Engineer: The target is the circadian clock protein KaiB: MTADALSLRLYVAGDGPNSREAIANLEAIRRDYLAVPCEVEIIDVFETPQRALEEGVLLTPMLVVERAGSREMIVGSLSEPGRVLARIGLGRGAGP

The starting nanobody, numbered sequentially along its chain, is: QVQLVESGGGLVQAGGSLRLSCAASGRTFIILRMGWFRQAQGKEREFVATIRWSSGSTYYTNSVKGRFTISRDDATNTVYLQMNSLKPEDTAIYYCAALVIDLSPGSPPGADYLYWGQGTQVTVSS

Folding the sequences together gives this model.
């Protein structure tokens, strides 16, 4: 991966409505806005809890965004793509 | 706002049985799912079993299928794990976990809370 590679880890908990919504919204963001190489993982706490414990996940869904050594966490169902993209530096102006 | 209290752990000989229980208590919450996890000394926490609260449907990790049974009591917000034919490799701290909708004022919309219990020790001697 290049130094500007984007890593997205979405923590979910089963198939609840918020988790299903977040998965769908992340896929839409990936499809419509992410032109660069991007690692995307969906991690279910009820299948692989250790990873969620290591990242301090107490609310689901939670998107962990990692790029060039920086990390951001976004809680919720990712219903506002523009805000998600701004947080990861892919909106207009490439992040505030 | 939700507390999970496990009980039922202890020392048992191989081939024996234990029943764990975990009661969820607090104000203004709805349980979506509960489950059991375990962590042996020096190992990562791993999934054991889970139950969807509304439907009662269950799912188990392969190593416990046929030996462990998860069940619930909806009236008391309690989940159980019946552990039969116990083996020394089942020795671990067993943690209860719950996914809940927290209806308290100020809860973030679009997210559900994941709570963990403090764990109960199960030791299976050979």
């Amino acid at each position: 991966m290049t130094a500007d590679a984007l890593s997205l880890r979405l923590y979910v908990a089963g198939d609840g409505p918020n988790s299903r919504e977040a998965i769908a919204n992340l896929e839409a963001i990936r499809r419509d806005y992410l032109a660069v190489p991007c690692e995307v993982e969906i991690i279910d706490v009820f299948e692989t809890p250790q990873r969620a414990l290591e990242e301090g996940v107490l609310l689901t869904p939670m998107l962990v965004v990692e790029r060039a050594g920086s990390r951001e966490m976004i809680v919720g169902s990712l219903s506002e793509p523009g805000r998600v993209l701004a947080r990861i530096g892919l909106g207009r102006g490439a992040g505030p | 706002q939700v507390q999970l209290v496990e009980s039922g752990g202890g020392l048992v000989q191989a081939g024996g049985s234990l029943r764990l229980s975990c009661a969820a208590s607090g104000r203004t919450f709805i349980i979506l799912r509960m489950g059991w996890f375990r962590q042996a000394q020096g190992k990562e926490r791993e999934f054991v079993a889970t139950i969807r609260w509304s439907s009662g449907s269950t799912y188990y990790t392969n190593s416990v299928k046929g030996r462990f049974t998860i069940s619930r009591d909806d009236a008391t917000n309690t989940v159980y794990l019946q552990m039969n034919s116990l083996k020394p490799e089942d020795t671990a701290i067993y943690y209860c976990a719950a996914l809940v909708i927290d209806l308290s004022p100020g809860s973030p919309p679009g997210a559900d809370y994941l709570y963990w219990g403090q764990g109960t020790q199960v030791t299976v001697s050979s």

Analyst: Every structure and outcome here comes from a prediction model, with no binding measured.

Engineer: The first trial puts histidine in place of Arg52, in the binder's CDR2, where the arginine forms a salt bridge with the target's Asp15. What happens?

Analyst: The two perform about equally in silico, so the starting design remains the template. Histidine makes no steady target contact, which suggests this salt bridge is dispensable.

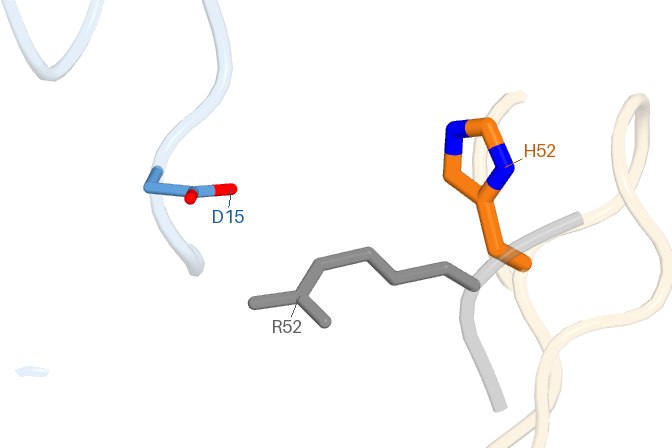
Histidine in place of Arg52 near Asp15, with the old side chain gray, the new one orange and the target blue. The close-ups each come from a single predicted structure, whose polar contacts are dashed; the text counts only contacts that most of the models share.

Engineer: In CDR3, Gly110 shares a backbone hydrogen bond with the target's Ser77. What about glutamate in its place?

Analyst: That is predicted to destabilize the complex greatly, and no reliable pose emerges. Glycine may allow a close approach or backbone shape that glutamate cannot match.

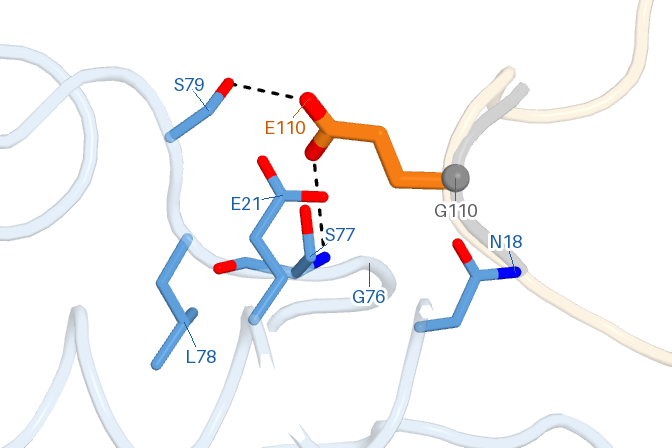
Glutamate in place of Gly110, with the target's Asn18, Glu21 and Ser77.

Engineer: And proline in place of neighboring Ala111, which grazes the target's Asn18, Leu59 to Pro61, Val75 and Gly76?

Analyst: It underperforms badly in silico, leaving the pose uncertain. Proline restricts the backbone, perhaps distorting a stretch that hydrogen-bonds to the target on either side.

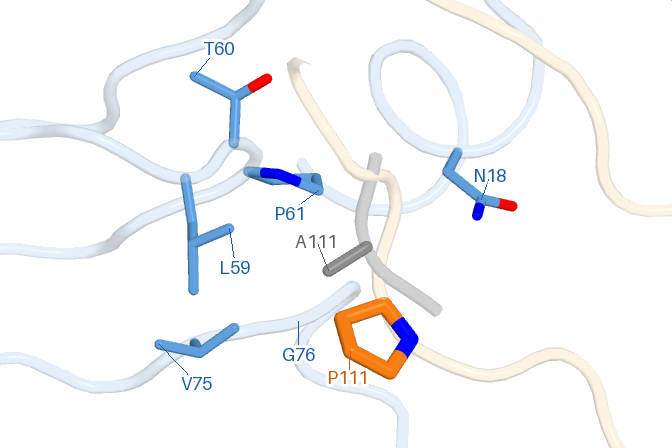
Proline in place of Ala111, with the target's Asn18, Leu59, Thr60 and Val75.

Engineer: Tyr113 in CDR3 rests against the target's Leu59. How does leucine fare in its place?

Analyst: It underperforms the template in silico. Without a trustworthy pose, I can't say why another hydrophobic side chain falls short.

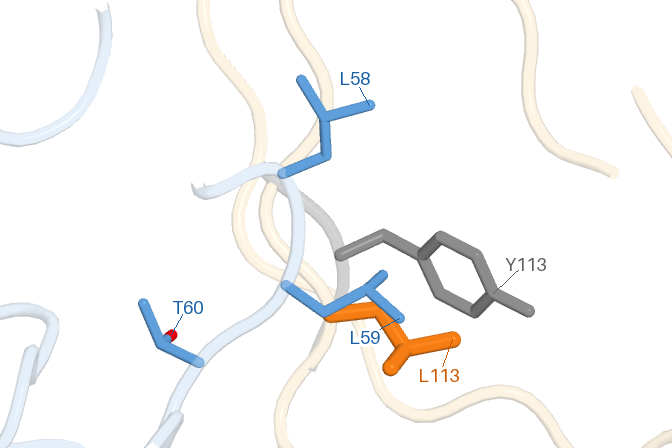
Leucine in place of Tyr113, beside the target's Leu58, Leu59 and Thr60.

Engineer: Next is aspartate in place of Leu99, a CDR3 residue lying against the target's Ala13 and Phe46.

Analyst: The model predicts strong destabilization and settles on no convincing pose. Burying a charge against that nonpolar patch is probably costly.

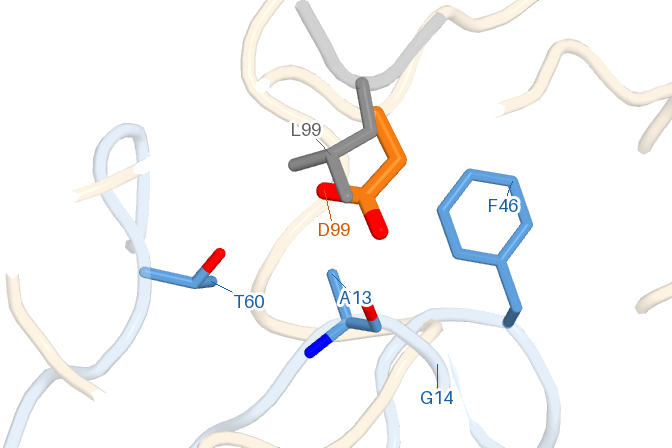
Aspartate in place of Leu99, laid onto the earlier pose near the target's Ala13 and Phe46.

Engineer: What about methionine in place of Leu114? This CDR3 leucine touches the target's Val45 and Phe46 and makes a backbone hydrogen bond with its Leu58.

Analyst: The mutation is predicted to destabilize the complex. Methionine keeps the hydrogen bond and the Phe46 contact but loses Val45, so branched leucine seems to fill the site better.

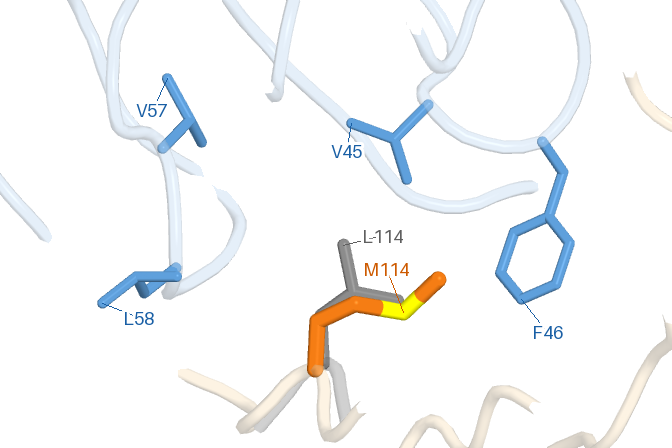
Methionine in place of Leu114, with the target's Val45, Phe46 and Leu58.

Engineer: Asp112 in CDR3 hydrogen-bonds to the target's Asn18 and pairs its backbone with Thr60. Suppose leucine takes its place?

Analyst: It underperforms by a wide margin in silico, with no dependable pose. Leucine's side chain cannot hydrogen-bond to Asn18, which may be the reason.

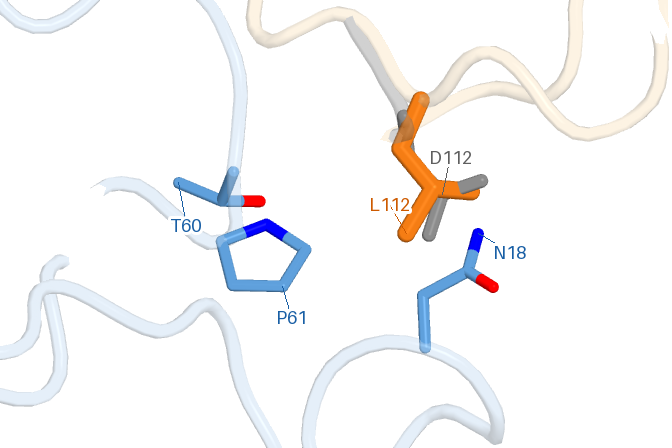
Leucine in place of Asp112, laid onto the earlier pose near the target's Asn18 and Thr60.

Engineer: How about asparagine in place of Arg52, the binder residue paired with the target's Asp15?

Analyst: This outperforms the template in silico and replaces it. Asparagine has no steady target contact, so the contacts don't account for the gain. A compact polar residue may simply suit CDR2.

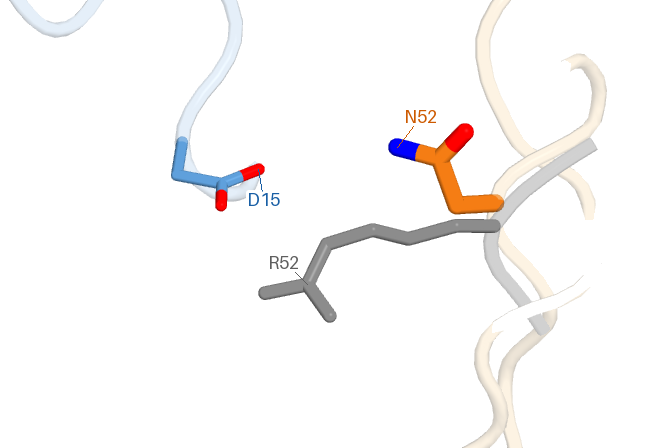
Asparagine in place of Arg52, near the target's Asp15.

Engineer: On that template, leucine goes in place of Asp112 again, the partner of the target's Asn18 and Thr60.

Analyst: Once more it is predicted to destabilize the complex severely, and the pose is unresolved. Asn52 apparently does not compensate for losing the aspartate.

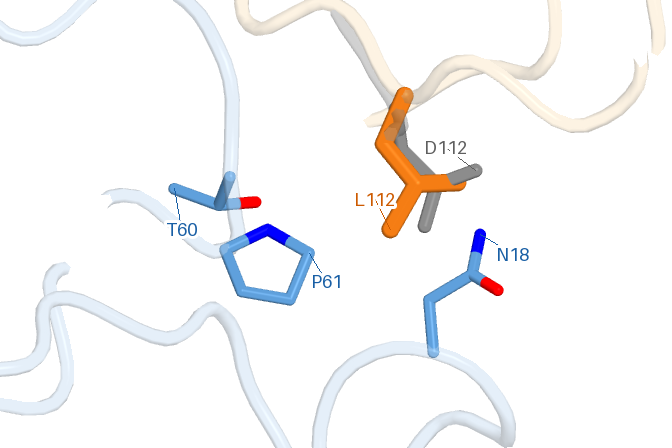
Leucine in place of Asp112, overlaid on the template's pose with the target's Asn18, Thr60 and Pro61.

Engineer: The binder's Asn52 has no lasting contact with the target. What does phenylalanine do in its place?

Analyst: It underperforms drastically in silico and yields no reliable pose. Arginine, histidine and asparagine are all polar, so a bulky nonpolar ring may be ill suited here.

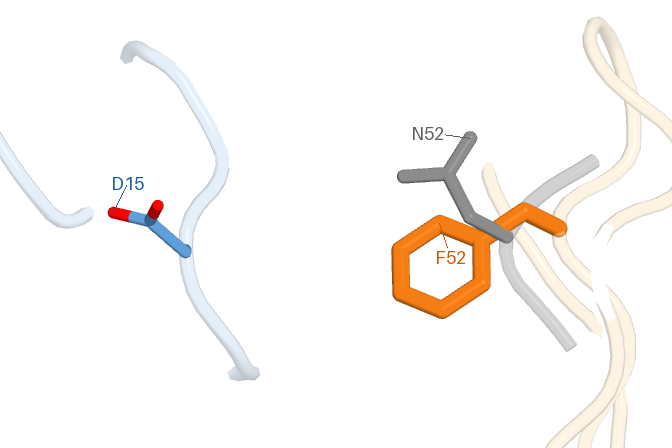
Phenylalanine in place of Asn52, near the target's Asp15.

Engineer: Then comes arginine in place of Gly35, a CDR1 residue that only brushes the target's Phe46.

Analyst: A large destabilization is predicted, with no clear docking arrangement. Glycine probably leaves room for the Phe46 ring, which a long, charged side chain would crowd.

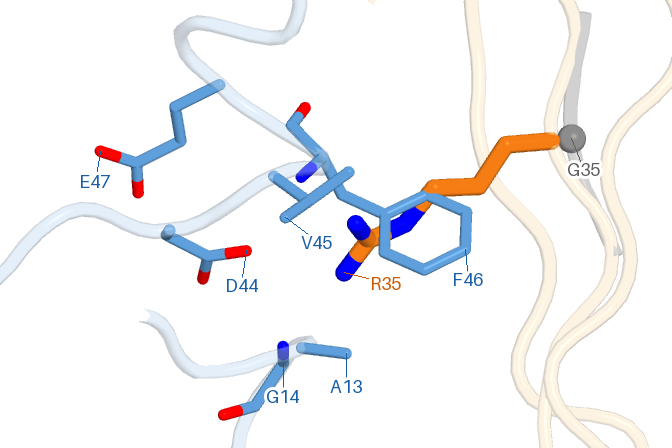
Arginine in place of Gly35, laid onto the earlier pose near the target's Val45, Phe46 and Glu47.

Engineer: What about asparagine in place of Asp112, at the hydrogen bonds to the target's Asn18 and Thr60?

Analyst: It falls far short of the template in silico, and its pose is doubtful. Asparagine is similar in size and still polar, so the carboxylate itself appears to matter, perhaps as a stronger hydrogen-bond acceptor.

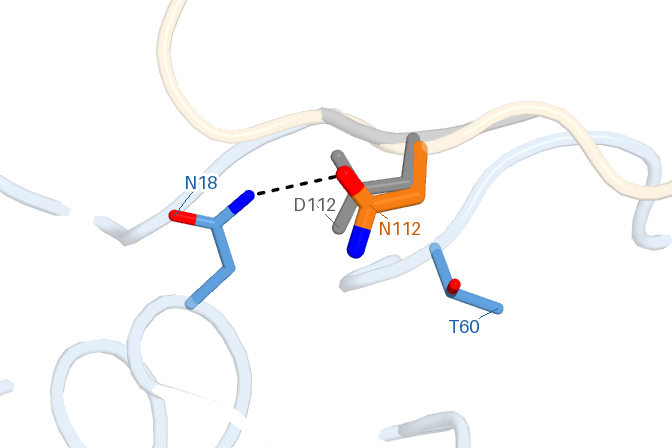
Asparagine in place of Asp112, with the target's Asn18 and Thr60.

Engineer: And tyrosine in place of Asp112, facing those same target residues?

Analyst: That is also predicted to destabilize the complex sharply, without a credible pose. Tyrosine lacks the charge and adds bulk, consistent with a preference for a short acidic side chain.

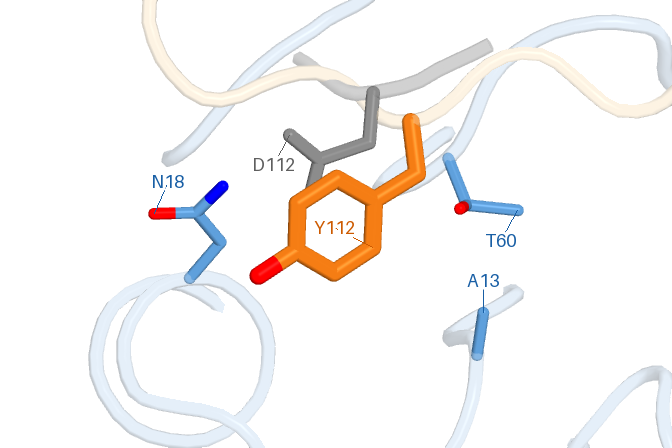
Tyrosine in place of Asp112, with the target's Ala13, Asn18 and Thr60.

Engineer: Leucine in place of Tyr113 returns, now on the Asn52 template, where the tyrosine leans on the target's Leu59.

Analyst: It underperforms heavily in silico. Leucine still contacts Leu59, while the binder's Thr50 loses its contact with the target's Phe46. Whether that explains the drop is unclear.

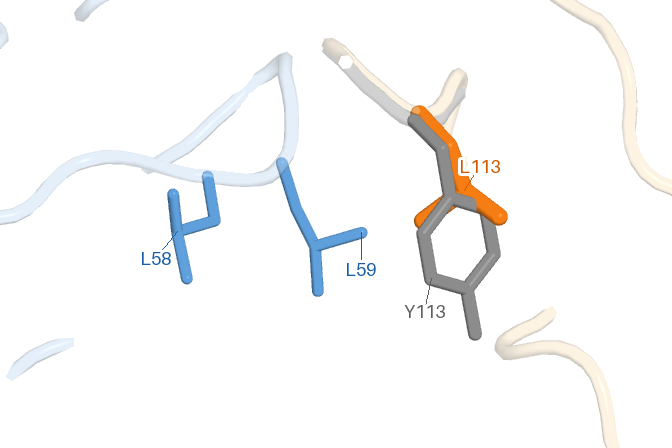
Leucine in place of Tyr113, next to the target's Leu58 and Leu59.

Engineer: What about serine in place of Tyr113, at the same contact with the target's Leu59?

Analyst: Serine is predicted to stabilize the complex, and it joins Asn52 in the template. It only skims the target's Leu58 and Leu59, so packing there seems unnecessary. A polar side chain may be more comfortable.

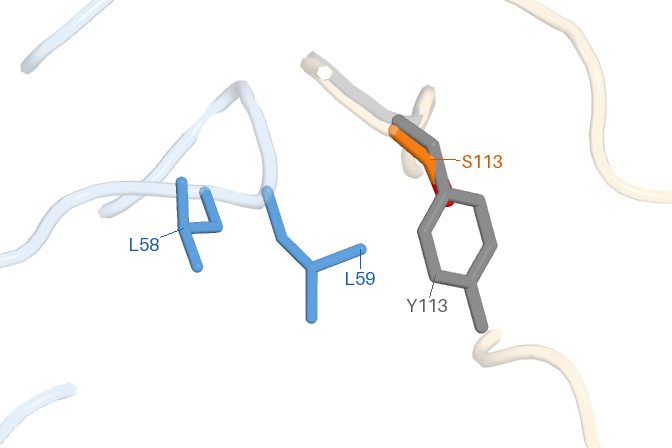
Serine in place of Tyr113, beside the target's Leu58 and Leu59.

Engineer: Ile101 in CDR3 makes no steady target contact. How does alanine do in its place?

Analyst: It outperforms the template in silico and is carried forward. Alanine makes no steady contact either, so any benefit is presumably indirect, perhaps through loop shape. The binder's Thr50 loses the target's Phe46 here too, so that loss alone is unlikely to explain the result with Leu113.

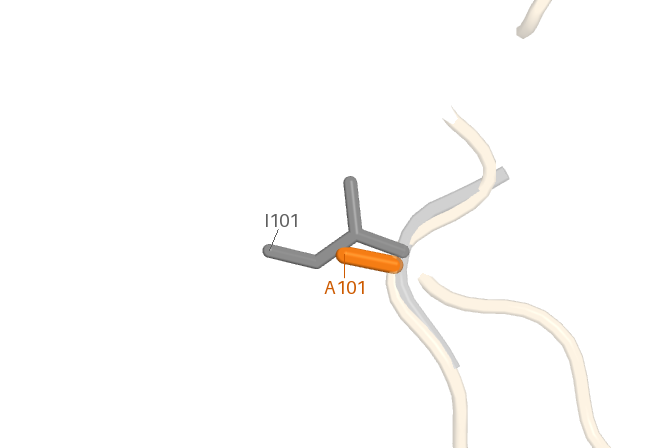
Alanine in place of Ile101, with no target residue close enough to draw.

Engineer: Now proline goes in place of Ser113, which lightly touches the target's Leu58 and Leu59.

Analyst: The prediction is a less stable complex. Proline presses on Leu59, but the binder's Leu114 stops packing against the target's Leu58. The rigid ring may shift that neighbor.

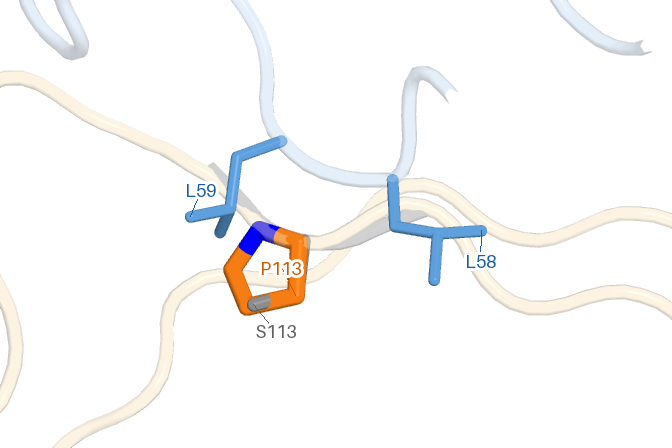
Proline in place of Ser113, with the target's Leu58 and Leu59.

Engineer: What does proline in place of Ala111 do on this template? The alanine skims the target's Asn18, Thr60, Pro61, Val75 and Gly76.

Analyst: It underperforms markedly in silico. Proline packs against the target's Leu59 and Val75, but the backbone hydrogen bond from the binder's Gly110 to the target's Ser77 disappears. The added packing seems a poor trade for that backbone alignment.

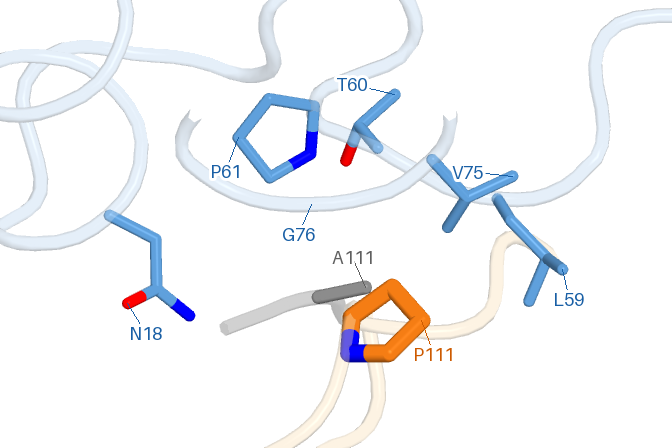
Proline in place of Ala111, with the target's Leu59, Val75 and Gly76.

Engineer: And lysine in place of Ser113, at its slight contact with the target's Leu58 and Leu59?

Analyst: Predicted stability is essentially unchanged, so serine stays. Lysine lies against Leu59, and the binder's Thr50 regains the target's Phe46, with no evident benefit. Position 113 seems to accept polar residues of quite different lengths.

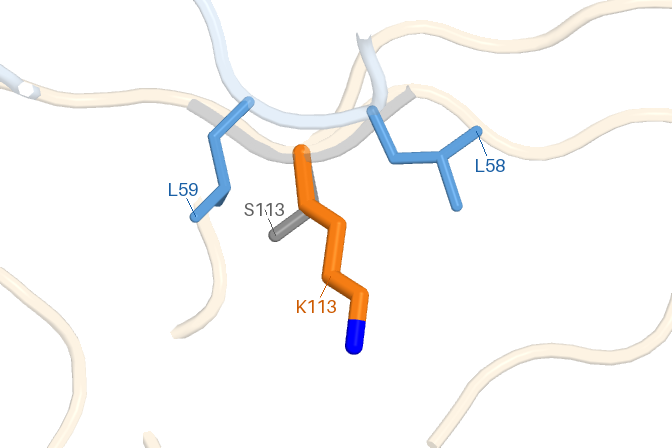
Lysine in place of Ser113, near the target's Leu58 and Leu59.

Engineer: Which design comes out best overall?

Analyst: The one with asparagine in place of Arg52, alanine in place of Ile101 and serine in place of Tyr113. It far outperforms the start in silico, with a confidently predicted interface: QVQLVESGGGLVQAGGSLRLSCAASGRTFIILRMGWFRQAQGKEREFVATINWSSGSTYYTNSVKGRFTISRDDATNTVYLQMNSLKPEDTAIYYCAALVADLSPGSPPGADSLYWGQGTQVTVSS

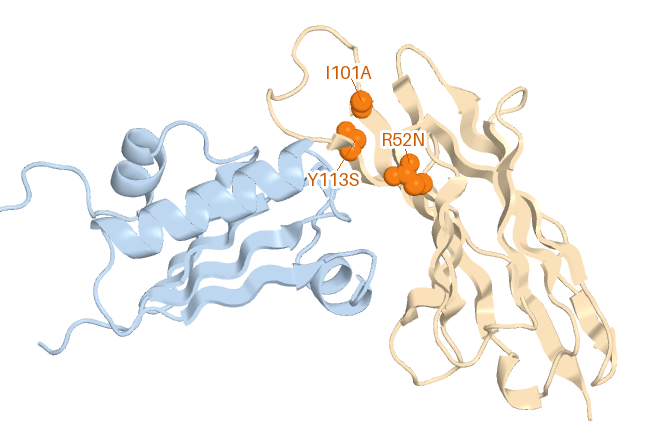
The final complex, with the target pale blue, the binder pale orange and the mutated side chains as orange spheres.

Engineer: So what does this target want from a binder?

Analyst: The predictions favor nonpolar packing around the target's Phe46. The binder's Leu99 and Leu114 supply it, alongside Phe37, Phe47 and Arg33, while Gly35 appears to leave room. Arg33 also forms a salt bridge with the target's Asp15, and the binder's Arg45 and Trp116 cover the helix carrying Pro49, Gln50 and Leu53. Those two arginines and the framework aromatics were never varied, so their importance rests on modelled contacts.

The predictions also favor a CDR3 backbone that hydrogen-bonds through Gly110, Asp112 and Leu114 to the target's Ser77, Thr60 and Leu58, respectively. That means keeping glycine at 110, alanine at 111, leucine at 114 and aspartate at 112, whose side chain meets the target's Asn18. Smaller residues do well at binder positions with little direct contact: asparagine at 52, alanine at 101, and serine at 113, where lysine is comparable.

They disfavor charge at binder positions 35, 99 and 110, proline at 111 or 113, leucine at 113, phenylalanine at 52, and even asparagine at 112. Added contacts do not by themselves make a design better in these predictions.